# Reading the interface of a minibinder for a phage tail assembly protein

The target was a phage tail assembly protein from Enterobacterales: MMTETMKASGTLALGVEYNGEMHRDYVLRLPTVGDEIDASDADVPDSGFGVALMAACLEKLGTIPKENLTYDLLRGLLSEDYEQLRVARDELKKKLKPESGAGGTSDTPASGSGDTATATKTSGR

The starting design was a 93-residue minibinder: SEWERLKRKVKRELREVLEEAKKAGAPQEVIDFIKTLIRIVDETGYVGFLYIRGRRVMREHGLWEIWKSFLRRLRRILREEGYFSYDDDDDDQ

Co-folded model of the target and the binder:
């Protein structure tokens, strides 16, 4: 199926139309540096950067080809559907950096968790 | 909450840039642009736009020294929070 640790999936309330069909089932991931660069270079209004970046985070929305998951397409989302995507991305981001506190205090010997960018400083609270 | 902490720190620094830009006499379009940057950080928490479009806009309007100082502080915030940022100018030297 799909990897839950690095991806989020779900179904939008309305979704977007593409080729006469409503597409609602998404899979998203966190953006890469390249995604941020591409979204920043996109020919969209500055205020649209967030939507353009979200488009890059979508690995799947129904059967829409990834190259067509664009700012213009996502502008058509219900606000509630966009918020669902944003929340899902935030939840995924929390997995990268657990809440400060009793979380992983091991800052080295990258044992087993696959984490290598542990806090190396006292400010890792 | 680390998420909110990052956003709060970055937004605070952008508000400082906004005030410095006003004092430097920046045109309204630059003021509006900086406000848009604050909104983007609040909405997304990602900062790539600052390194790409922010740099271009601020340089074109003669605010490059203010922007460089901000980018240096931004890199420190990002490293403090465990993110890798663009290294366009060194922030350590």
């Amino acid at each position: 199926m799909m990897t839950e640790t690095m991806k989020a999936s779900g179904t939008l309330a309305l979704g977007v139309e593409y080729n006469g069909e409503m597409h609602r089932d998404y899979v998203l991931r966190l953006p890469t540096v390249g995604d941020e660069i591409d979204a920043s270079d996109a020919d969209v209004p500055d205020s649209g950067f967030g939507v353009a970046l979200m488009a890059a985070c979508l690995e799947k929305l129904g059967t829409i080809p990834k190259e067509n998951l664009t700012y213009d397409l996502l502008r058509g989302l219900l606000s509630e559907d966009y918020e669902q995507l944003r929340v899902a991305r935030d939840e995924l981001k929390k997995k990268l950096k657990p809440e400060s506190g009793a979380g992983g205090t091991s800052d080295t010997p990258a044992s087993g968790s696959g984490d290598t960018a542990t806090a190396t400083k006292t400010s890792g609270r | 909450s680390e998420w909110e902490r990052l956003k709060r720190k970055v937004k605070r620094e952008l508000r400082e840039v906004l005030e410095e830009a006003k004092k430097a006499g920046a045109p309204q379009e630059v003021i509006d642009f900086i406000k848009t940057l604050i909104r983007i950080v609040d909405e997304t928490g990602y900062v790539g736009f600052l390194y790409i479009r922010g740099r271009r806009v601020m340089r074109e309007h003669g605010l490059w020294e203010i922007w460089k100082s901000f980018l240096r502080r931004l890199r420190r915030i990002l490293r403090e929070e465990g993110y890798f940022s663009y290294d366009d100018d060194d922030d350590d030297q």

The site was mostly helical. It combined the target's hydrophobic P31, I37, F49 and L53 with polar S40 and Y82, acidic E36, D46 and D90, and the lysines K93, K94 and K97.

Each variant was compared with the baseline, the best design up to that point. All structures and effects described here are predictions from a model, untested by experiment.

## E2→R/R53→L

Predicted affinity decreased sharply with E2→R/R53→L. Binder R53, in helix 3, had formed a salt bridge with target D46 and hydrogen bonds to the target backbone at S40, A42 and V44, which a leucine side chain cannot do. Binder E2 had rested against target K97, where arginine would bring a like charge. Either mutation could explain why no reliable binding pose emerged.

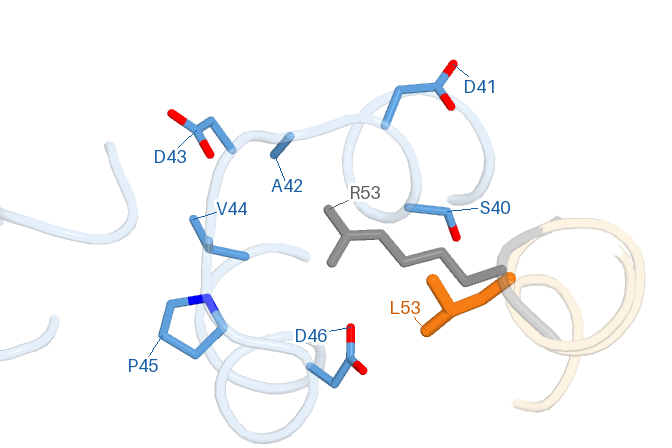
R53→L overlaid on the baseline pose near target S40 and D46, with the old side chain gray, the new one orange and target residues blue. In every panel, a dashed line is a polar contact in that particular model; the text follows the consensus of the predictions, so the two can differ.

## R5→M/F49→E

The R5→M/F49→E variant scored far below the baseline, and its placement was uncertain. Binder R5 had only grazed the target, whereas binder F49, in helix 3, had packed against target S40, D46 and F49. Replacing that ring with a negative charge beside an aspartate was the likelier cause.

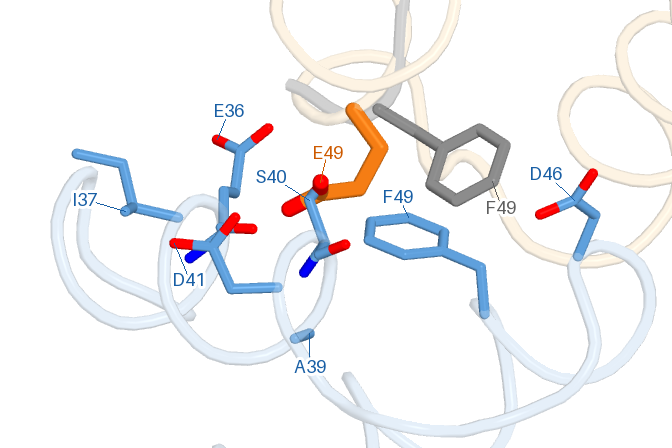
Binder F49→E overlaid on the baseline pose near target S40, D46 and F49.

## G45→D/E81→Q

By the model, G45→D/E81→Q was much less likely to bind. Binder E81, in helix 4, had hydrogen-bonded to target K97 through its backbone, which glutamine could also do. Suspicion therefore fell on binder G45, a loop residue brushing target K93, though the variant gave no dependable pose to inspect.

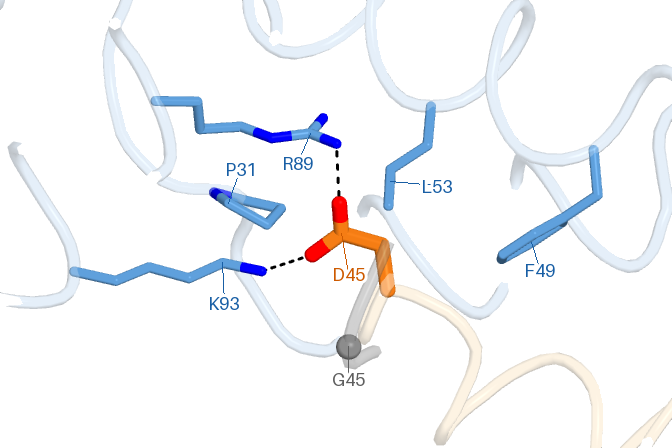
G45→D with target P31, L53 and K93.

## G48→L

G48→L increased predicted affinity and became the baseline. In binder helix 3, glycine had offered target E36 a backbone hydrogen bond, while leucine packed against that residue. Glutamate has a nonpolar stem beneath its charged tip, and covering it plausibly helped. Elsewhere, binder E2 gained a salt bridge with target K97.

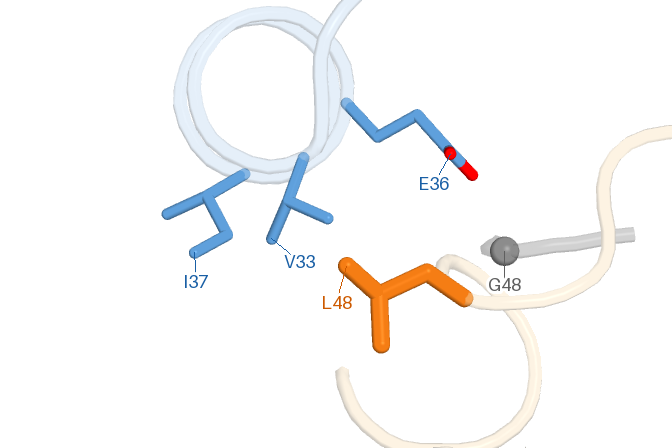
G48→L with target V33, E36 and I37.

## T36→Y

T36→Y scored far below the new baseline. The small threonine in binder helix 2 had sat against target D46. With tyrosine the model could not place the binder confidently, perhaps because the ring needed too much room.

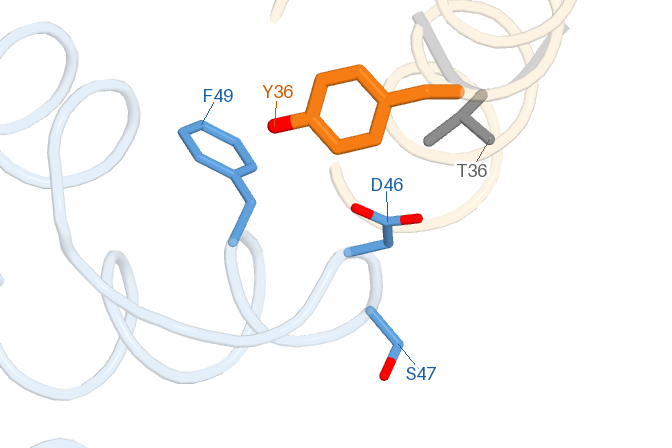
T36→Y with target D46, S47 and F49.

## R53→G

R53→G caused a large decrease in predicted affinity and left the pose unresolved. Removing the binder's arginine took away its salt bridge with target D46 and its hydrogen bond to the backbone of target S40. Glycine may also have loosened helix 3, but the earlier variant with helix-friendly leucine suffered too, consistent with a need for those polar contacts.

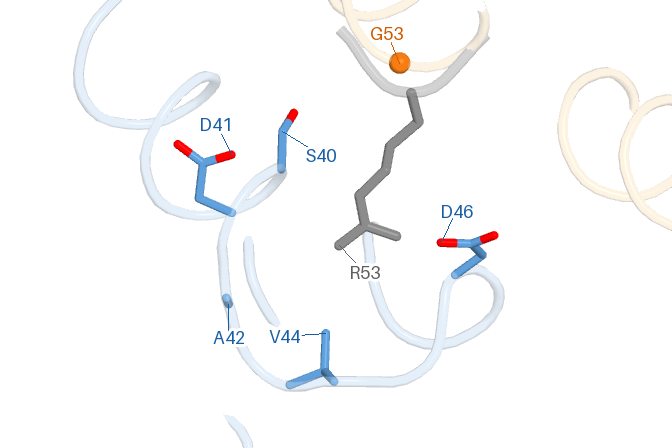
R53→G overlaid on the baseline pose near target S40 and D46.

## G45→E

With G45→E, the model judged binding much less likely and found no convincing pose. The binder's glycine lay near target K93, so an acidic side chain might have seemed attractive. Yet both variants with an acid here fared badly, suggesting that the loop needed glycine's small size or unusual backbone freedom.

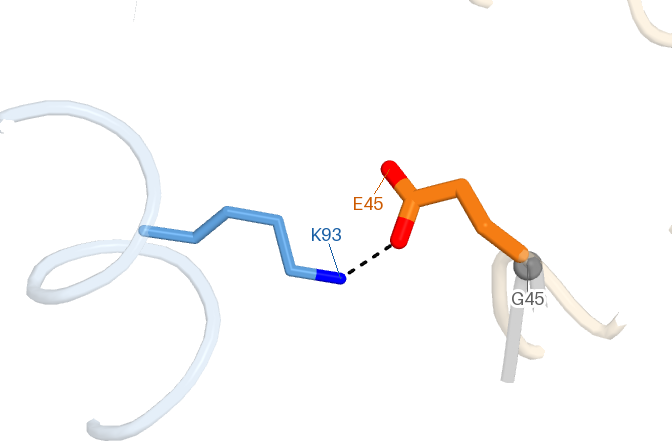
G45→E with target K93.

## S1→Q/I52→L

Predicted affinity fell steeply for S1→Q/I52→L. Binder S1 had hardly touched target E99, while I52, in binder helix 3, had packed on target I37 and S40. Leucine is similarly hydrophobic but branches differently and may have fitted poorly, although the paired mutations and an uncertain pose left that open.

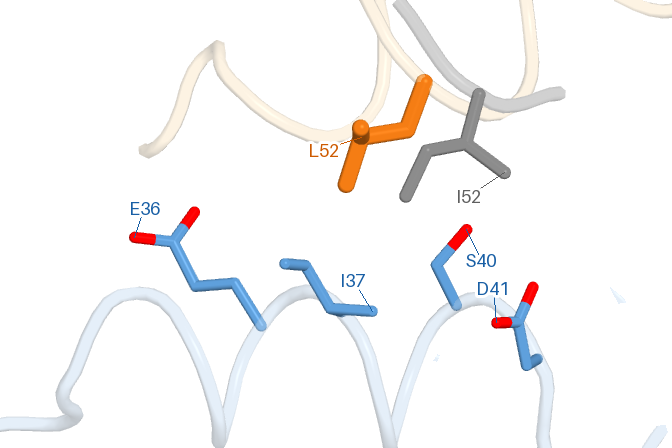
I52→L with target I37 and S40.

## Y46→F/I52→L

Y46→F/I52→L scored far below the baseline, without a trustworthy pose. Binder loop residue Y46 had nestled among target P31, E36, L53, R89 and K93. Phenylalanine kept the ring but dropped a hydroxyl that may have suited those partly charged surroundings. However, I52→L, shared with the previous variant, could have accounted for both results.

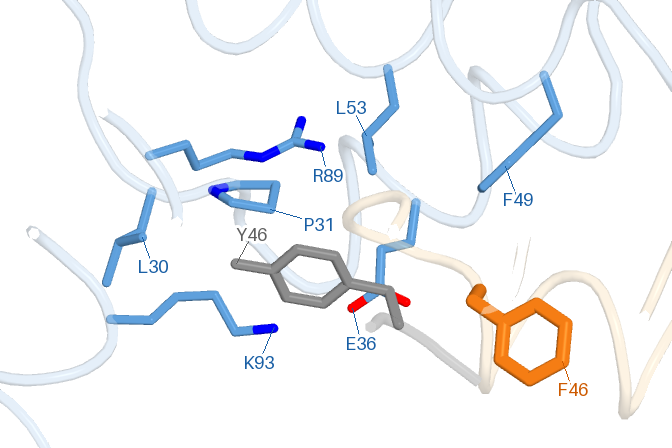
Y46→F overlaid on the baseline pose near target P31, E36, L53, R89 and K93.

## W3→Y/I52→Y

The model rated W3→Y/I52→Y much less likely to bind and settled on no clear arrangement. W3, in binder helix 1, had lain against target K93 and K94, whose long side chains suit a broad ring. Tyrosine may have covered too little there, or crowded target I37 and S40 from binder position 52.

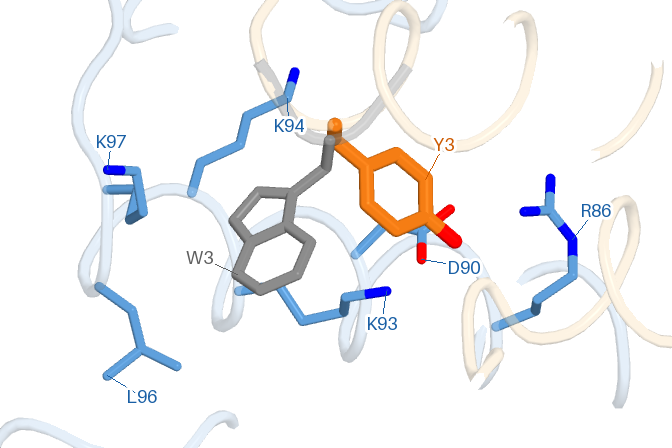
W3→Y overlaid on the baseline pose near target D90, K93 and K94.

## E2→S/L6→F

E2→S/L6→F scored above the baseline, and both helix 1 mutations were carried forward. Binder S2 only brushed target K97, giving up glutamate's salt bridge there and its packing on target E99. Binder position 6 had no steady target contact before or after.

The pose shifted: binder W3 gained packing on target D90, while binder Y46 lost it on target R89 and K93. The benefit may have come from this repositioning, but neither mutation could be credited alone.

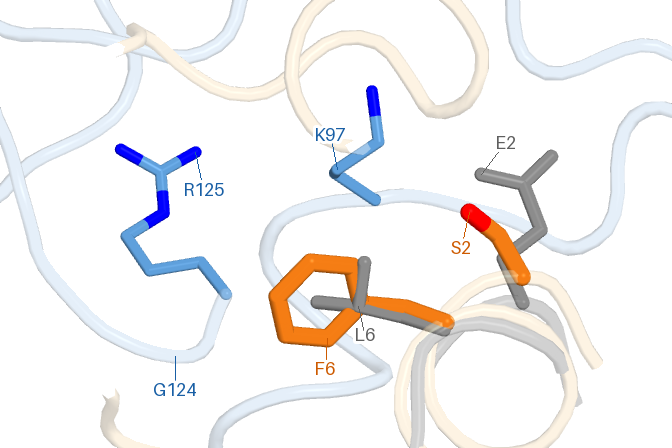
E2→S/L6→F near target K97, with the old binder overlaid on the new pose.

## R39→D

R39→D decreased predicted affinity greatly, and the pose became unreliable. The arginine, in binder helix 2, had made no lasting target contact, so the contacts did not explain this. Aspartate may have destabilized the helix or upset the charge balance.

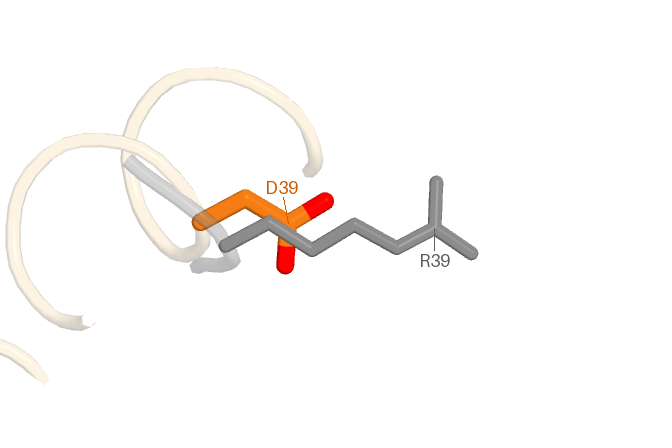
R39→D, with no target residue close enough to draw.

## Y83→F/Y86→F

Removing the hydroxyls with Y83→F/Y86→F put the design's score far below the baseline. Binder loop position 83 still packed on target K97, while binder position 86 lost a faint contact with target E36. The pose moved, and binder W3 and K7 lost their hold on target D90. New contacts from binder T44 and Y46 to target K93 apparently did not compensate.

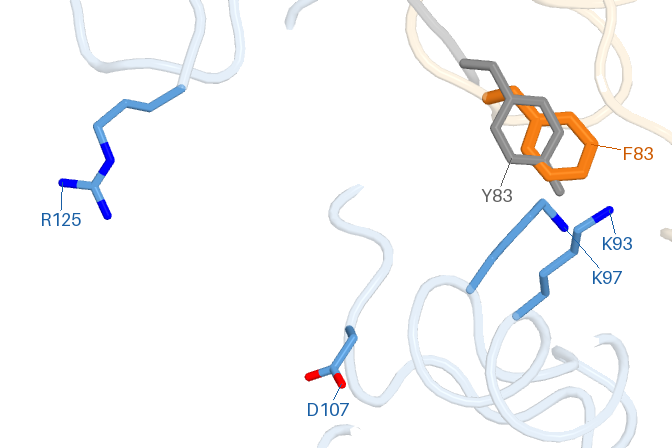
Y83→F with target K93 and K97.

## E16→R/F84→P

Predicted affinity increased with E16→R/F84→P, which became the baseline. The pose shifted, but neither binder position, 16 in helix 1 or 84 in the tail loop, touched the target steadily before or after. Any benefit was presumably indirect, perhaps from proline stiffening the loop or arginine altering the surface charge.

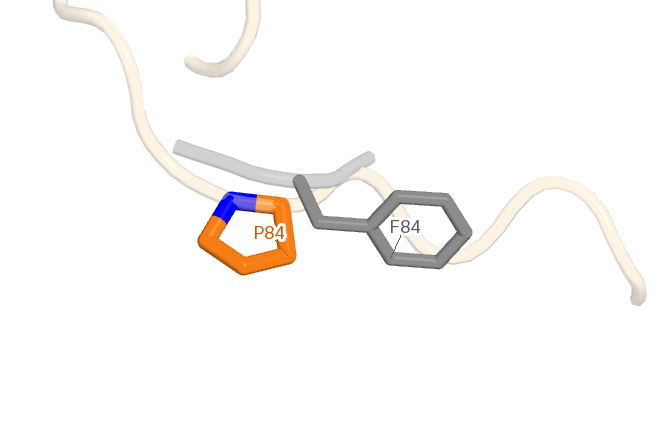
F84→P, with the old binder overlaid on the new pose and no target residue close enough to draw.

## L48→G

Reverting with L48→G made binding much less likely, by the model. Glycine kept the backbone hydrogen bond to target E36 but lost the packing against it. As the pose shifted, binder S1 left target K94 and binder T44 left target L53, though binder Y86 reached target V33. Leucine had now scored above glycine in two backgrounds, supporting the value of its packing.

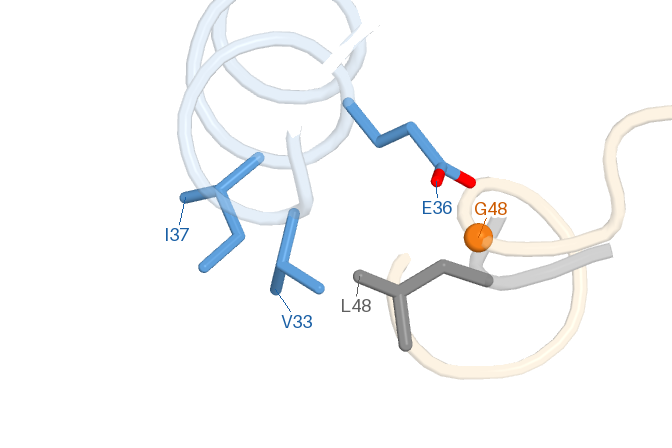
L48→G with target V33, E36 and I37.

## D87→F

D87→F left predicted affinity essentially unchanged and was not kept. Neither side chain in this binder loop held a steady target contact. In a shifted pose, binder Y86 gained packing on target V33 and a hydrogen bond to target E36, possibly offset by binder I52 losing target S40.

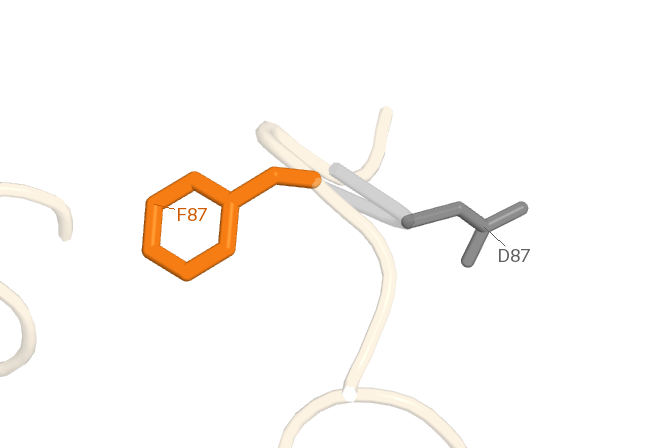
D87→F, with no target residue near enough to show.

## R39→D/P84→F

R39→D/P84→F scored far below the baseline, although neither binder position engaged the target steadily. The pose changed, breaking binder K7's salt bridge with target D90 and separating binder S1 and T44 from target K94 and L53, respectively. Binder Y46 regained target K93. Since R39→D had already been costly alone, this said little about proline itself.

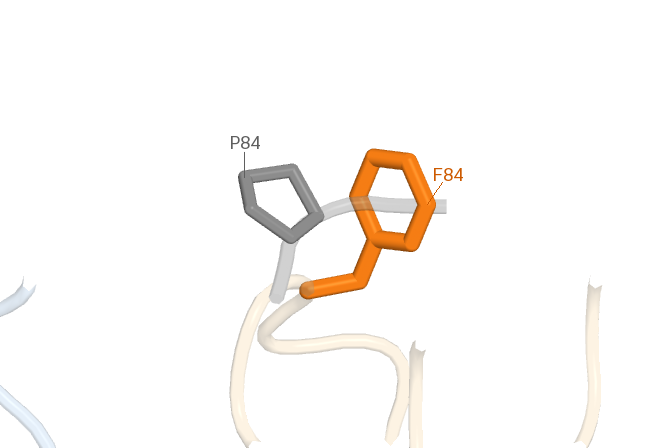
P84→F, with the old binder overlaid on the new pose and no target residue within drawing range.

## What this target wants from a binder

The best design carried E2→S/L6→F/E16→R/G48→L/F84→P and scored far above the start, with a confidently predicted interface: SSWERFKRKVKRELRRVLEEAKKAGAPQEVIDFIKTLIRIVDETGYVLFLYIRGRRVMREHGLWEIWKSFLRRLRRILREEGYPSYDDDDDDQ

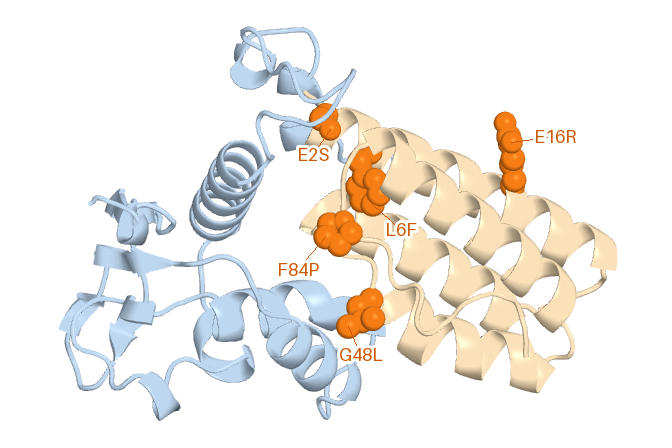
The whole final complex, with the target pale blue, the binder pale orange and side chains that differ from the start as orange spheres.

The predictions most directly favored leucine at binder position 48, packed on target E36, and arginine at 53, paired with target D46 and the backbone of target S40. Single mutations also supported keeping the binder's compact T36, loop G45 and R39.

Evidence for the other interface residues came from modelled contacts and paired mutations. It pointed to aromatic binder Y46 against target P31, E36 and L53, aromatic binder F49 against target S40, D46 and F49, and branched binder I52 against target I37. Binder W3 and K7 held target D90, while binder Y83 lay along target K93 and K97.

The predictions argued against acids at binder positions 39 and 45, a bulky ring at 36, and glycine at 48 or 53. Even variants with conservative swaps at 46, 52, 83 and 86 scored poorly in pairs, suggesting that this site rewarded exact side-chain fit as well as the general kind of chemistry.